Side-chain swaps in a nanobody against an anti-sigma factor antagonist

The target, an anti-sigma factor antagonist from a candidate division KSB1 bacterium: MLFHFYSAEQMMYCETRHENKVLIVSIASHETHFALAHELRTTVFQHIDNGERRMLVDLSRCEFIDSTFLGVLVGSAKKMNAAQGEFKLAGLGRNVRRLLQLTNLNRVFEAYENRQEALAAFYNCREVF

The starting binder, a nanobody: QVQLQESGGGLEQPGGSLRLSCATSGVLGGGHALGWYRQAPGKQRELVATFIGDDGKYYADFVEGRFTISRDNAKNTVYLQMNGLRPEDTAVYYCHALDIEVRELSVNEYWGQGTQVTVSS

Predicted structure:
Amino acid sequence: MLFHFYSAEQMMYCETRHENKVLIVSIASHETHFALAHELRTTVFQHIDNGERRMLVDLSRCEFIDSTFLGVLVGSAKKMNAAQGEFKLAGLGRNVRRLLQLTNLNRVFEAYENRQEALAAFYNCREVF
Amino acid sequence: QVQLQESGGGLEQPGGSLRLSCATSGVLGGGHALGWYRQAPGKQRELVATFIGDDGKYYADFVEGRFTISRDNAKNTVYLQMNGLRPEDTAVYYCHALDIEVRELSVNEYWGQGTQVTVSS
């Protein structure tokens, strides 16, 4: 009852898996669009409501994000902050980093070069870097 | 409260031109994005062009230099000049604004009701 096995279309662009108690949401699209933004919001919000407190959004396969997707990222960070959890980004390309700078949102997110660095950051006191 | 009202849609022939207008009412605090999306029947809504941040502009690849986004801050209006129209540009065009209050991460997203653009085949 808790989830839909026939929801492949709802999971078309967002792939999820756990690694070391971090939920990794991987964006399986070169460019974002309106439906992907909706899918990300649904995925993130449902997992936070279900108790996830360590979440990583991996954008390494994504060269461009649009304004609706940007709004979802900010809303996701806000929701996780309200739940006293951790929300991190990884794999930001040049275009995405420039978008965050132009919008003064570059300091809103903890963002890392790659998935491995982001995962290590959830366990700062356990890792030497 | 912010409201967005589009105008300027209509019927055109291939190669023709249209200018869309989106009048904004109310106060957009951060002004993180202001621009245009479109949705054709049976397709996903997609970004066409938008202002991003203070001086950024973005155009979707399918625009291919045919459309130009501009604004008149004195009239609180954003425009989309559409040249070289093609039948595949047929869609409802939506004005979109994203305004984020950074200190509290309050996301305010606004959509207009849309204006129909039809390009005869």

Residues are numbered sequentially along each chain, not by an antibody scheme. All structures and changes in binding described here are predictions, not measurements.

The site is largely helical. It takes in target F34, the stretch from S67 to K78, and L99, L102 and T103, bordered by loop residues such as E31, F64, D66, L105 and V108. At the start, the binder's CDR3 lies along target S67 to K78, CDR1 meets target T103 and L105, and CDR2 meets target F64 and L99. The binder's framework also takes part, at target F34, F64 and D66 to T68.

(1) With Y58R, in CDR2, predicted engagement of the target intensifies. The tyrosine rests against target F64. Arginine keeps that contact and adds a hydrogen bond to the backbone of target I65. Elsewhere, binder Y37 gains a hydrogen bond to target D66, while binder L98 loses touch with target L70. The new polar bonds may account for the gain, and this mutant becomes the best design so far.

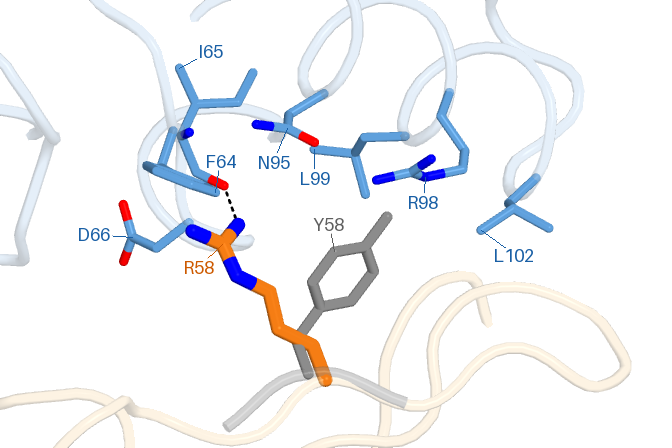
Y58R near target F64, I65 and D66, with the old side chain in gray, the new one in orange and target residues in blue. Here and below, any dashes link polar atoms that lie close in one sampled model; the description keeps to bonds found in a majority of the models.

(2) With E109H, in CDR3, predicted binding goes down sharply. The glutamate only grazes target T68, and histidine does little more, brushing target T68 and G71. Farther away, binder H32 loses its hydrogen bond to the backbone of target T103 and its contacts with target T103 and L105. The faint contacts at the swapped position do not explain so large a drop. E109 stays.

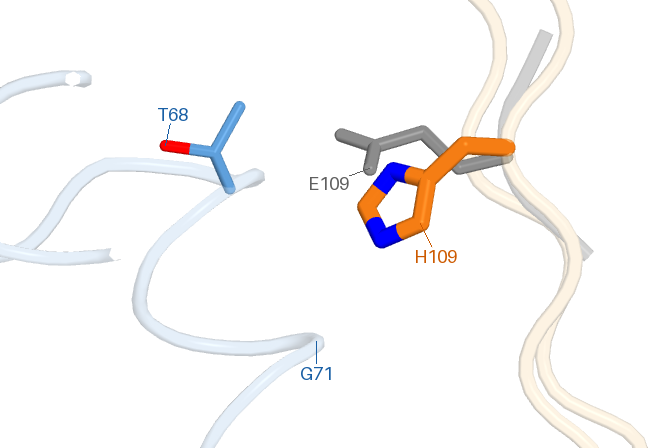
E109H beside target T68 and G71.

(3) S106D, in CDR3, is predicted to be an affinity-enhancing change. The serine hydrogen-bonds to target K78, and aspartate turns that link into a salt bridge. A short acidic side chain plausibly suits the positively charged lysine better than a neutral hydroxyl does. The best design so far is now Y58R+S106D.

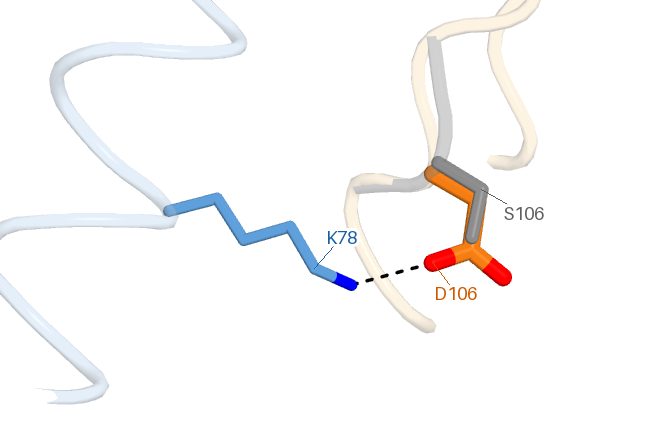
S106D beside target K78.

(4) L98G, in CDR3, registers a steep fall in predicted affinity. The leucine lies against target S67 and G71, and with glycine the binder can no longer be placed on the target with confidence. Because target G71 has no side chain, it leaves room on the helix that leucine can fill. Glycine probably leaves that space empty and may also loosen the loop. L98 is kept.

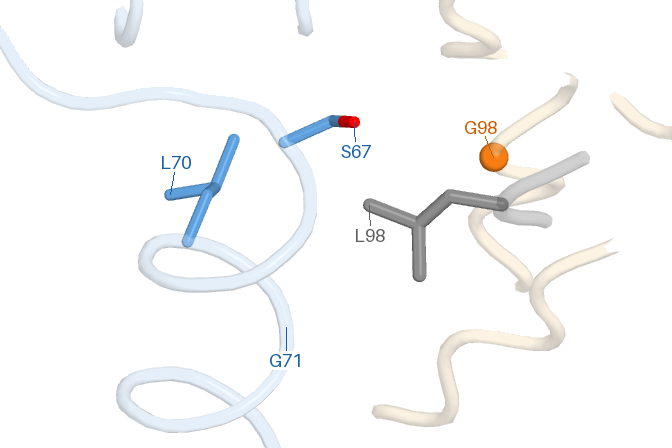
L98G with target S67, L70 and G71.

(5) For L105I, in CDR3, the prediction is strongly unfavorable. The binder's leucine reaches target V74, K78 and V108, whereas isoleucine reaches only V108. Binder E104 also loses its backbone hydrogen bond to target K78, binder R58 leaves target F64, and binder L98 leaves target S67. The two side chains are isomers, so shape is the likely cause: isoleucine branches closer to the backbone. The swap is dropped.

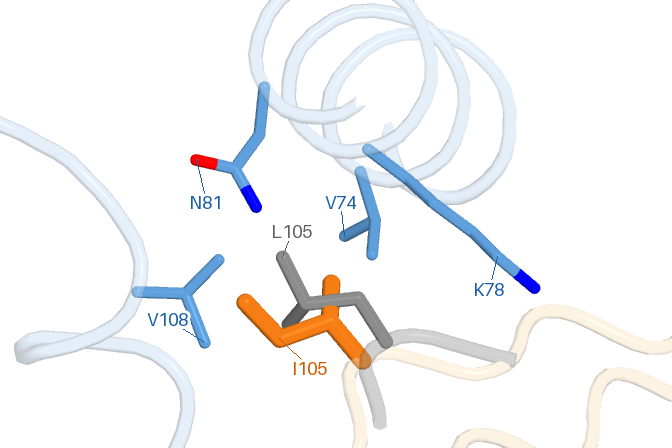
L105I among target V74, K78, N81 and V108.

(6) With G53K, in CDR2, predicted engagement persists essentially unchanged. The glycine skims target L102 and T103, and lysine settles against both. The extra contact brings no evident benefit, perhaps because restraining a long, flexible side chain costs about as much as it returns. The best design so far remains Y58R+S106D.

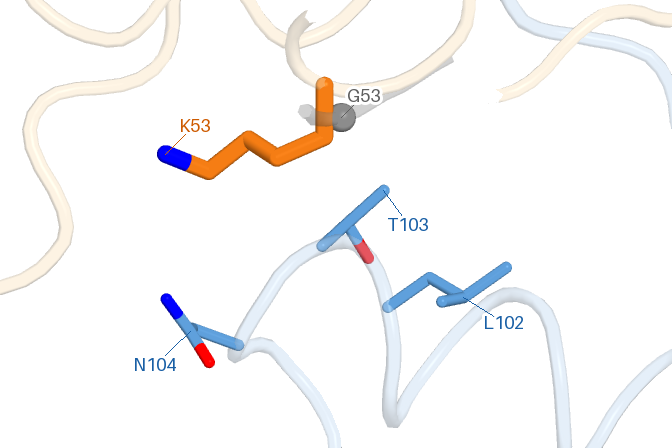
G53K near target L102, T103 and N104.

(7) With V107A, in CDR3, computed binding stays put. Alanine touches target G71 and V74 just as valine does. Meanwhile binder L98 regains target L70, and binder L105 picks up target A77. A methyl group seems sufficient here, possibly because its neighbors take up the slack. With no clear gain, V107 is retained.

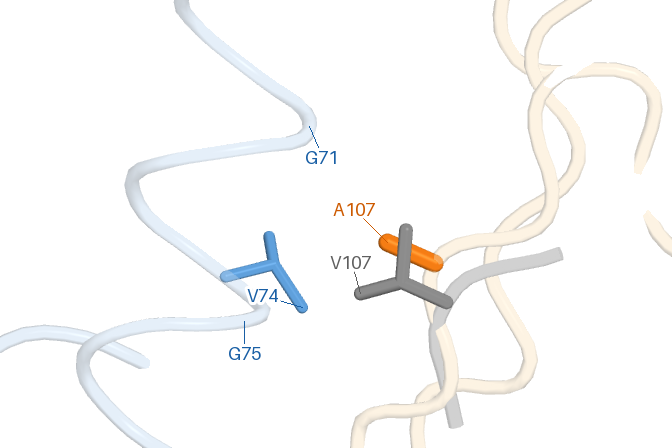
V107A against target G71, V74 and G75.

(8) L98W is predicted to be a severely affinity-reducing change. Leucine's fit against target S67 and G71 gives way to a complex with no reliable modelled arrangement, so tryptophan's contacts cannot be described. Its rings may be too bulky to lie against the helix. Taken with L98G, this suggests a space suited to a medium-sized side chain, and leucine stays.

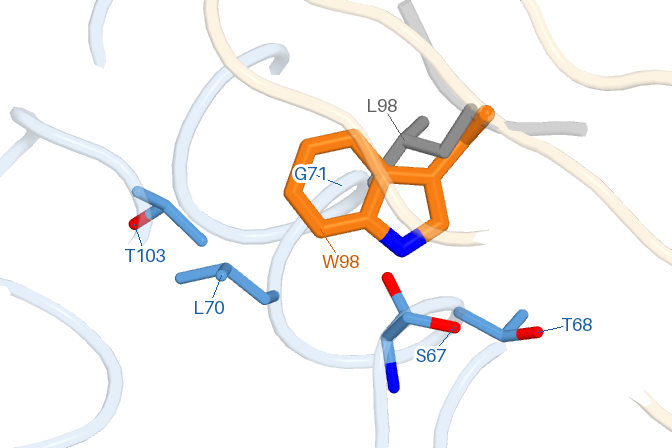
L98W with target S67, T68, L70, G71 and T103.

(9) R58L registers as flat in predicted affinity. In the best design so far, the arginine forms a salt bridge with target E31 as well as touching target F64 and bonding to the backbone of target I65. Leucine gives these up and only brushes target I65 and L99, while binder L47 gains contact with target D66. The contacts do not explain why so much can be lost at so little cost, and they caution against treating arginine's bonds as essential. R58 remains.

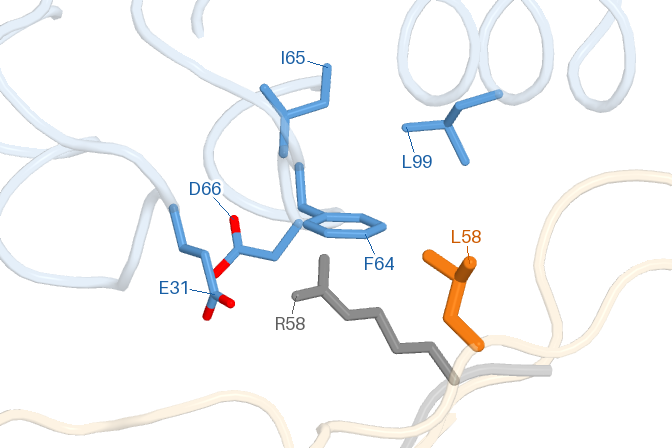
R58L near target E31, F64, I65, D66 and L99.

(10) For G56Y, in CDR2, the prediction is neutral. The glycine lies just within reach of target L102, and tyrosine makes fuller contact with it. An aromatic ring is a reasonable partner for leucine, but as with G53K, covering more of this patch appears to add little. The swap is not carried forward.

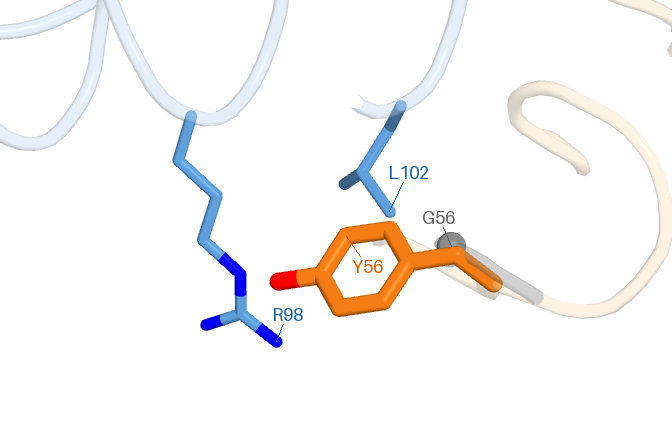
G56Y near target R98 and L102.

(11) With A33M, in CDR1, predicted engagement intensifies greatly. The alanine scarcely reaches target S67, whereas methionine spans target S67 and T103, and binder L98 regains target L70. A long, flexible, nonpolar side chain probably fills a gap between the two target helices. Binder H32 loses its hydrogen bond and other contacts at target T103 and L105, so the loss also seen with E109H need not be harmful in itself. The best design so far becomes Y58R+S106D+A33M.

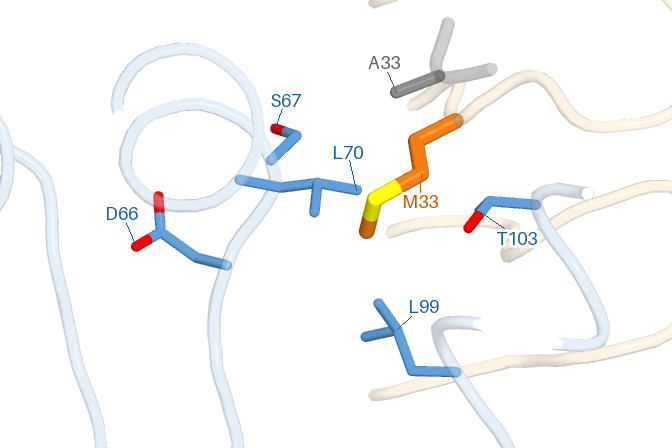
A33M among target D66, S67, L70, L99 and T103.

(12) With R58V, predicted binding goes down sharply. Valine keeps the contact with target F64 but cannot form the salt bridge to target E31. Binder Y37 and W111 stop resting against target T68, although Y37 gains a hydrogen bond to it. Binder L47 picks up target D66, and binder I100 picks up target L70. Lost charge alone is a poor explanation, since leucine was tolerated, albeit before A33M was added. Valine's short, branched shape or the shift around target T68 may matter more. Arginine is kept.

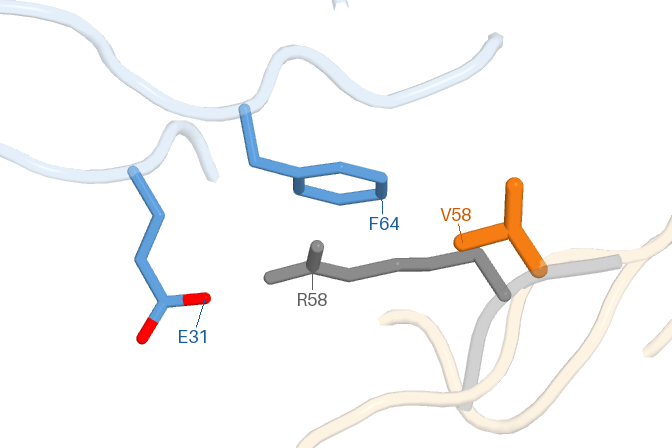
R58V beside target E31 and F64.

(13) D54R, in CDR2, is predicted to be an affinity-neutral change. Neither aspartate nor arginine makes lasting contact with the target, which is probably why even a reversal of charge has so little effect. The best design so far is unchanged.

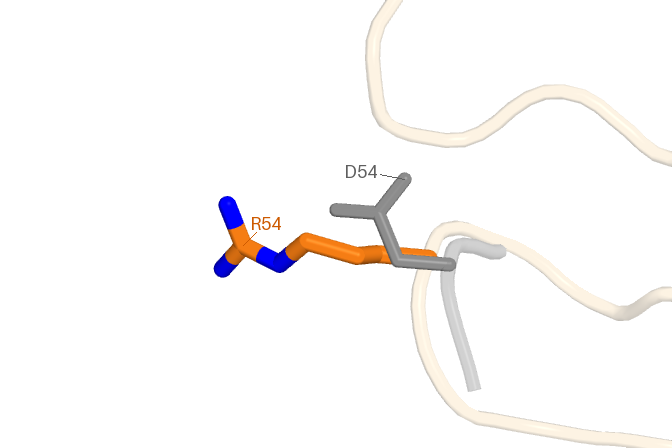
D54R, with no target residue close enough to be drawn.

(14) V102I, in CDR3, leaves predicted affinity level. The valine lightly touches target N104, L105 and V108, while isoleucine rests more firmly on N104 alone. An extra nonpolar carbon against a polar loop residue would be expected to offer little, and V102 stays.

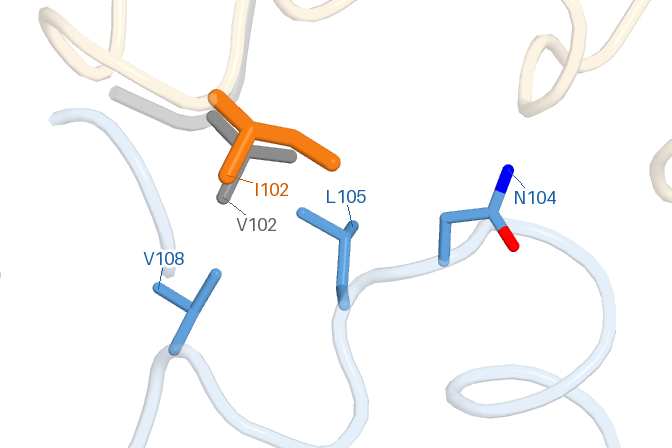
V102I near target N104, L105 and V108.

(15) For E109H, now made on the design carrying M33, the prediction is unfavorable. Glutamate again just grazes target T68, while histidine brushes target S67, T68 and G71. Binder Y37 and L47 gain contact with target D66, and binder Q44 gains a hydrogen bond to target H33, yet the mutant still does worse. Histidine has now been disfavored in both backgrounds, for a reason the contacts do not reveal. Glutamate is retained.

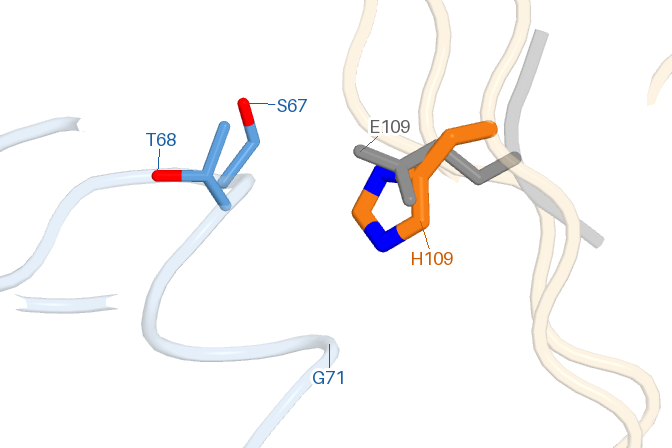
E109H beside target S67, T68 and G71.

(16) With M33L, predicted engagement wanes markedly. Leucine touches target S67 and T103 just as methionine does, and binder I100 gains target L70, so the pattern of contacts does not account for the loss. One inference is that the gap suits a slender, unbranched chain, with alanine too short and leucine too broad. M33 is kept.

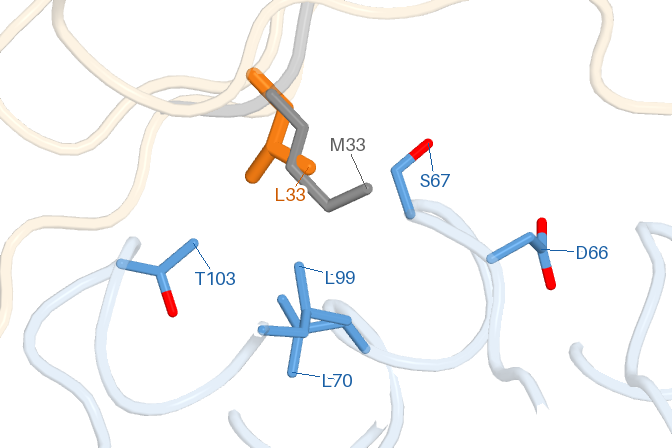
M33L among target D66, S67, L70, L99 and T103.

(17) With E104D, in CDR3, computed binding stays put. Both residues hydrogen-bond to target K78 through their own backbone, so shortening the side chain would be expected to matter little. The swap is not adopted.

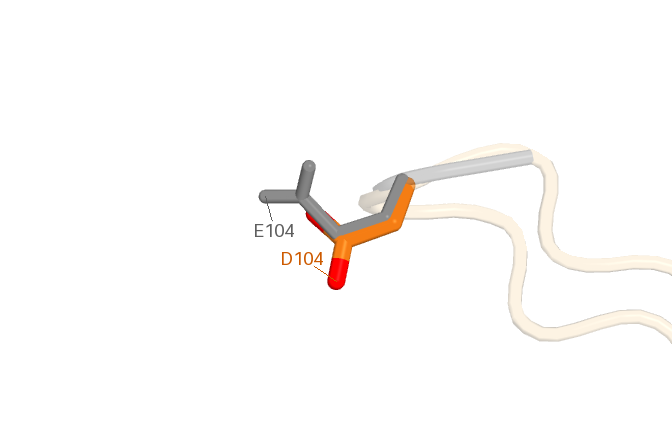
E104D, with no target residue near enough to be shown.

The best design overall is Y58R+S106D+A33M. Its predicted binding is far better than that of the starting nanobody, and its interface is modelled with confidence.

The final sequence: QVQLQESGGGLEQPGGSLRLSCATSGVLGGGHMLGWYRQAPGKQRELVATFIGDDGKRYADFVEGRFTISRDNAKNTVYLQMNGLRPEDTAVYYCHALDIEVRELDVNEYWGQGTQVTVSS

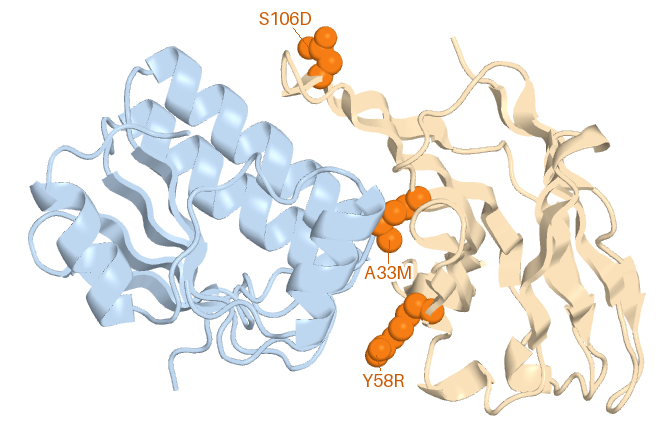
The whole final complex, with the target in pale blue, the binder in pale orange and the side chains that differ from the start as orange spheres.

For this target, the predictions favor closely fitted nonpolar side chains around the helix running from S67 to K78, with complementary charges at the edges. On the binder, they favor methionine at 33 to span target S67 and T103, leucine at 98 against target S67, L70 and G71, and leucine at 105 against target V74, K78 and V108. They favor aspartate at binder 106, paired with target K78, and arginine at binder 58, beside target F64 and E31, although leucine did about as well there when tried. Binder Y37, R45, L47, I52, H96, I100 and W111 also form part of the interface, but they were never varied, so their preferences are unknown.

The swaps the predictions disfavor are glycine or tryptophan at binder 98, isoleucine at 105, leucine at 33, valine at 58 and histidine at 109. The swaps tried at binder 53, 54, 56, 102, 104 and 107 make little computed difference. Overall, the predictions favor matching shape and charge at a few positions over simply adding contact.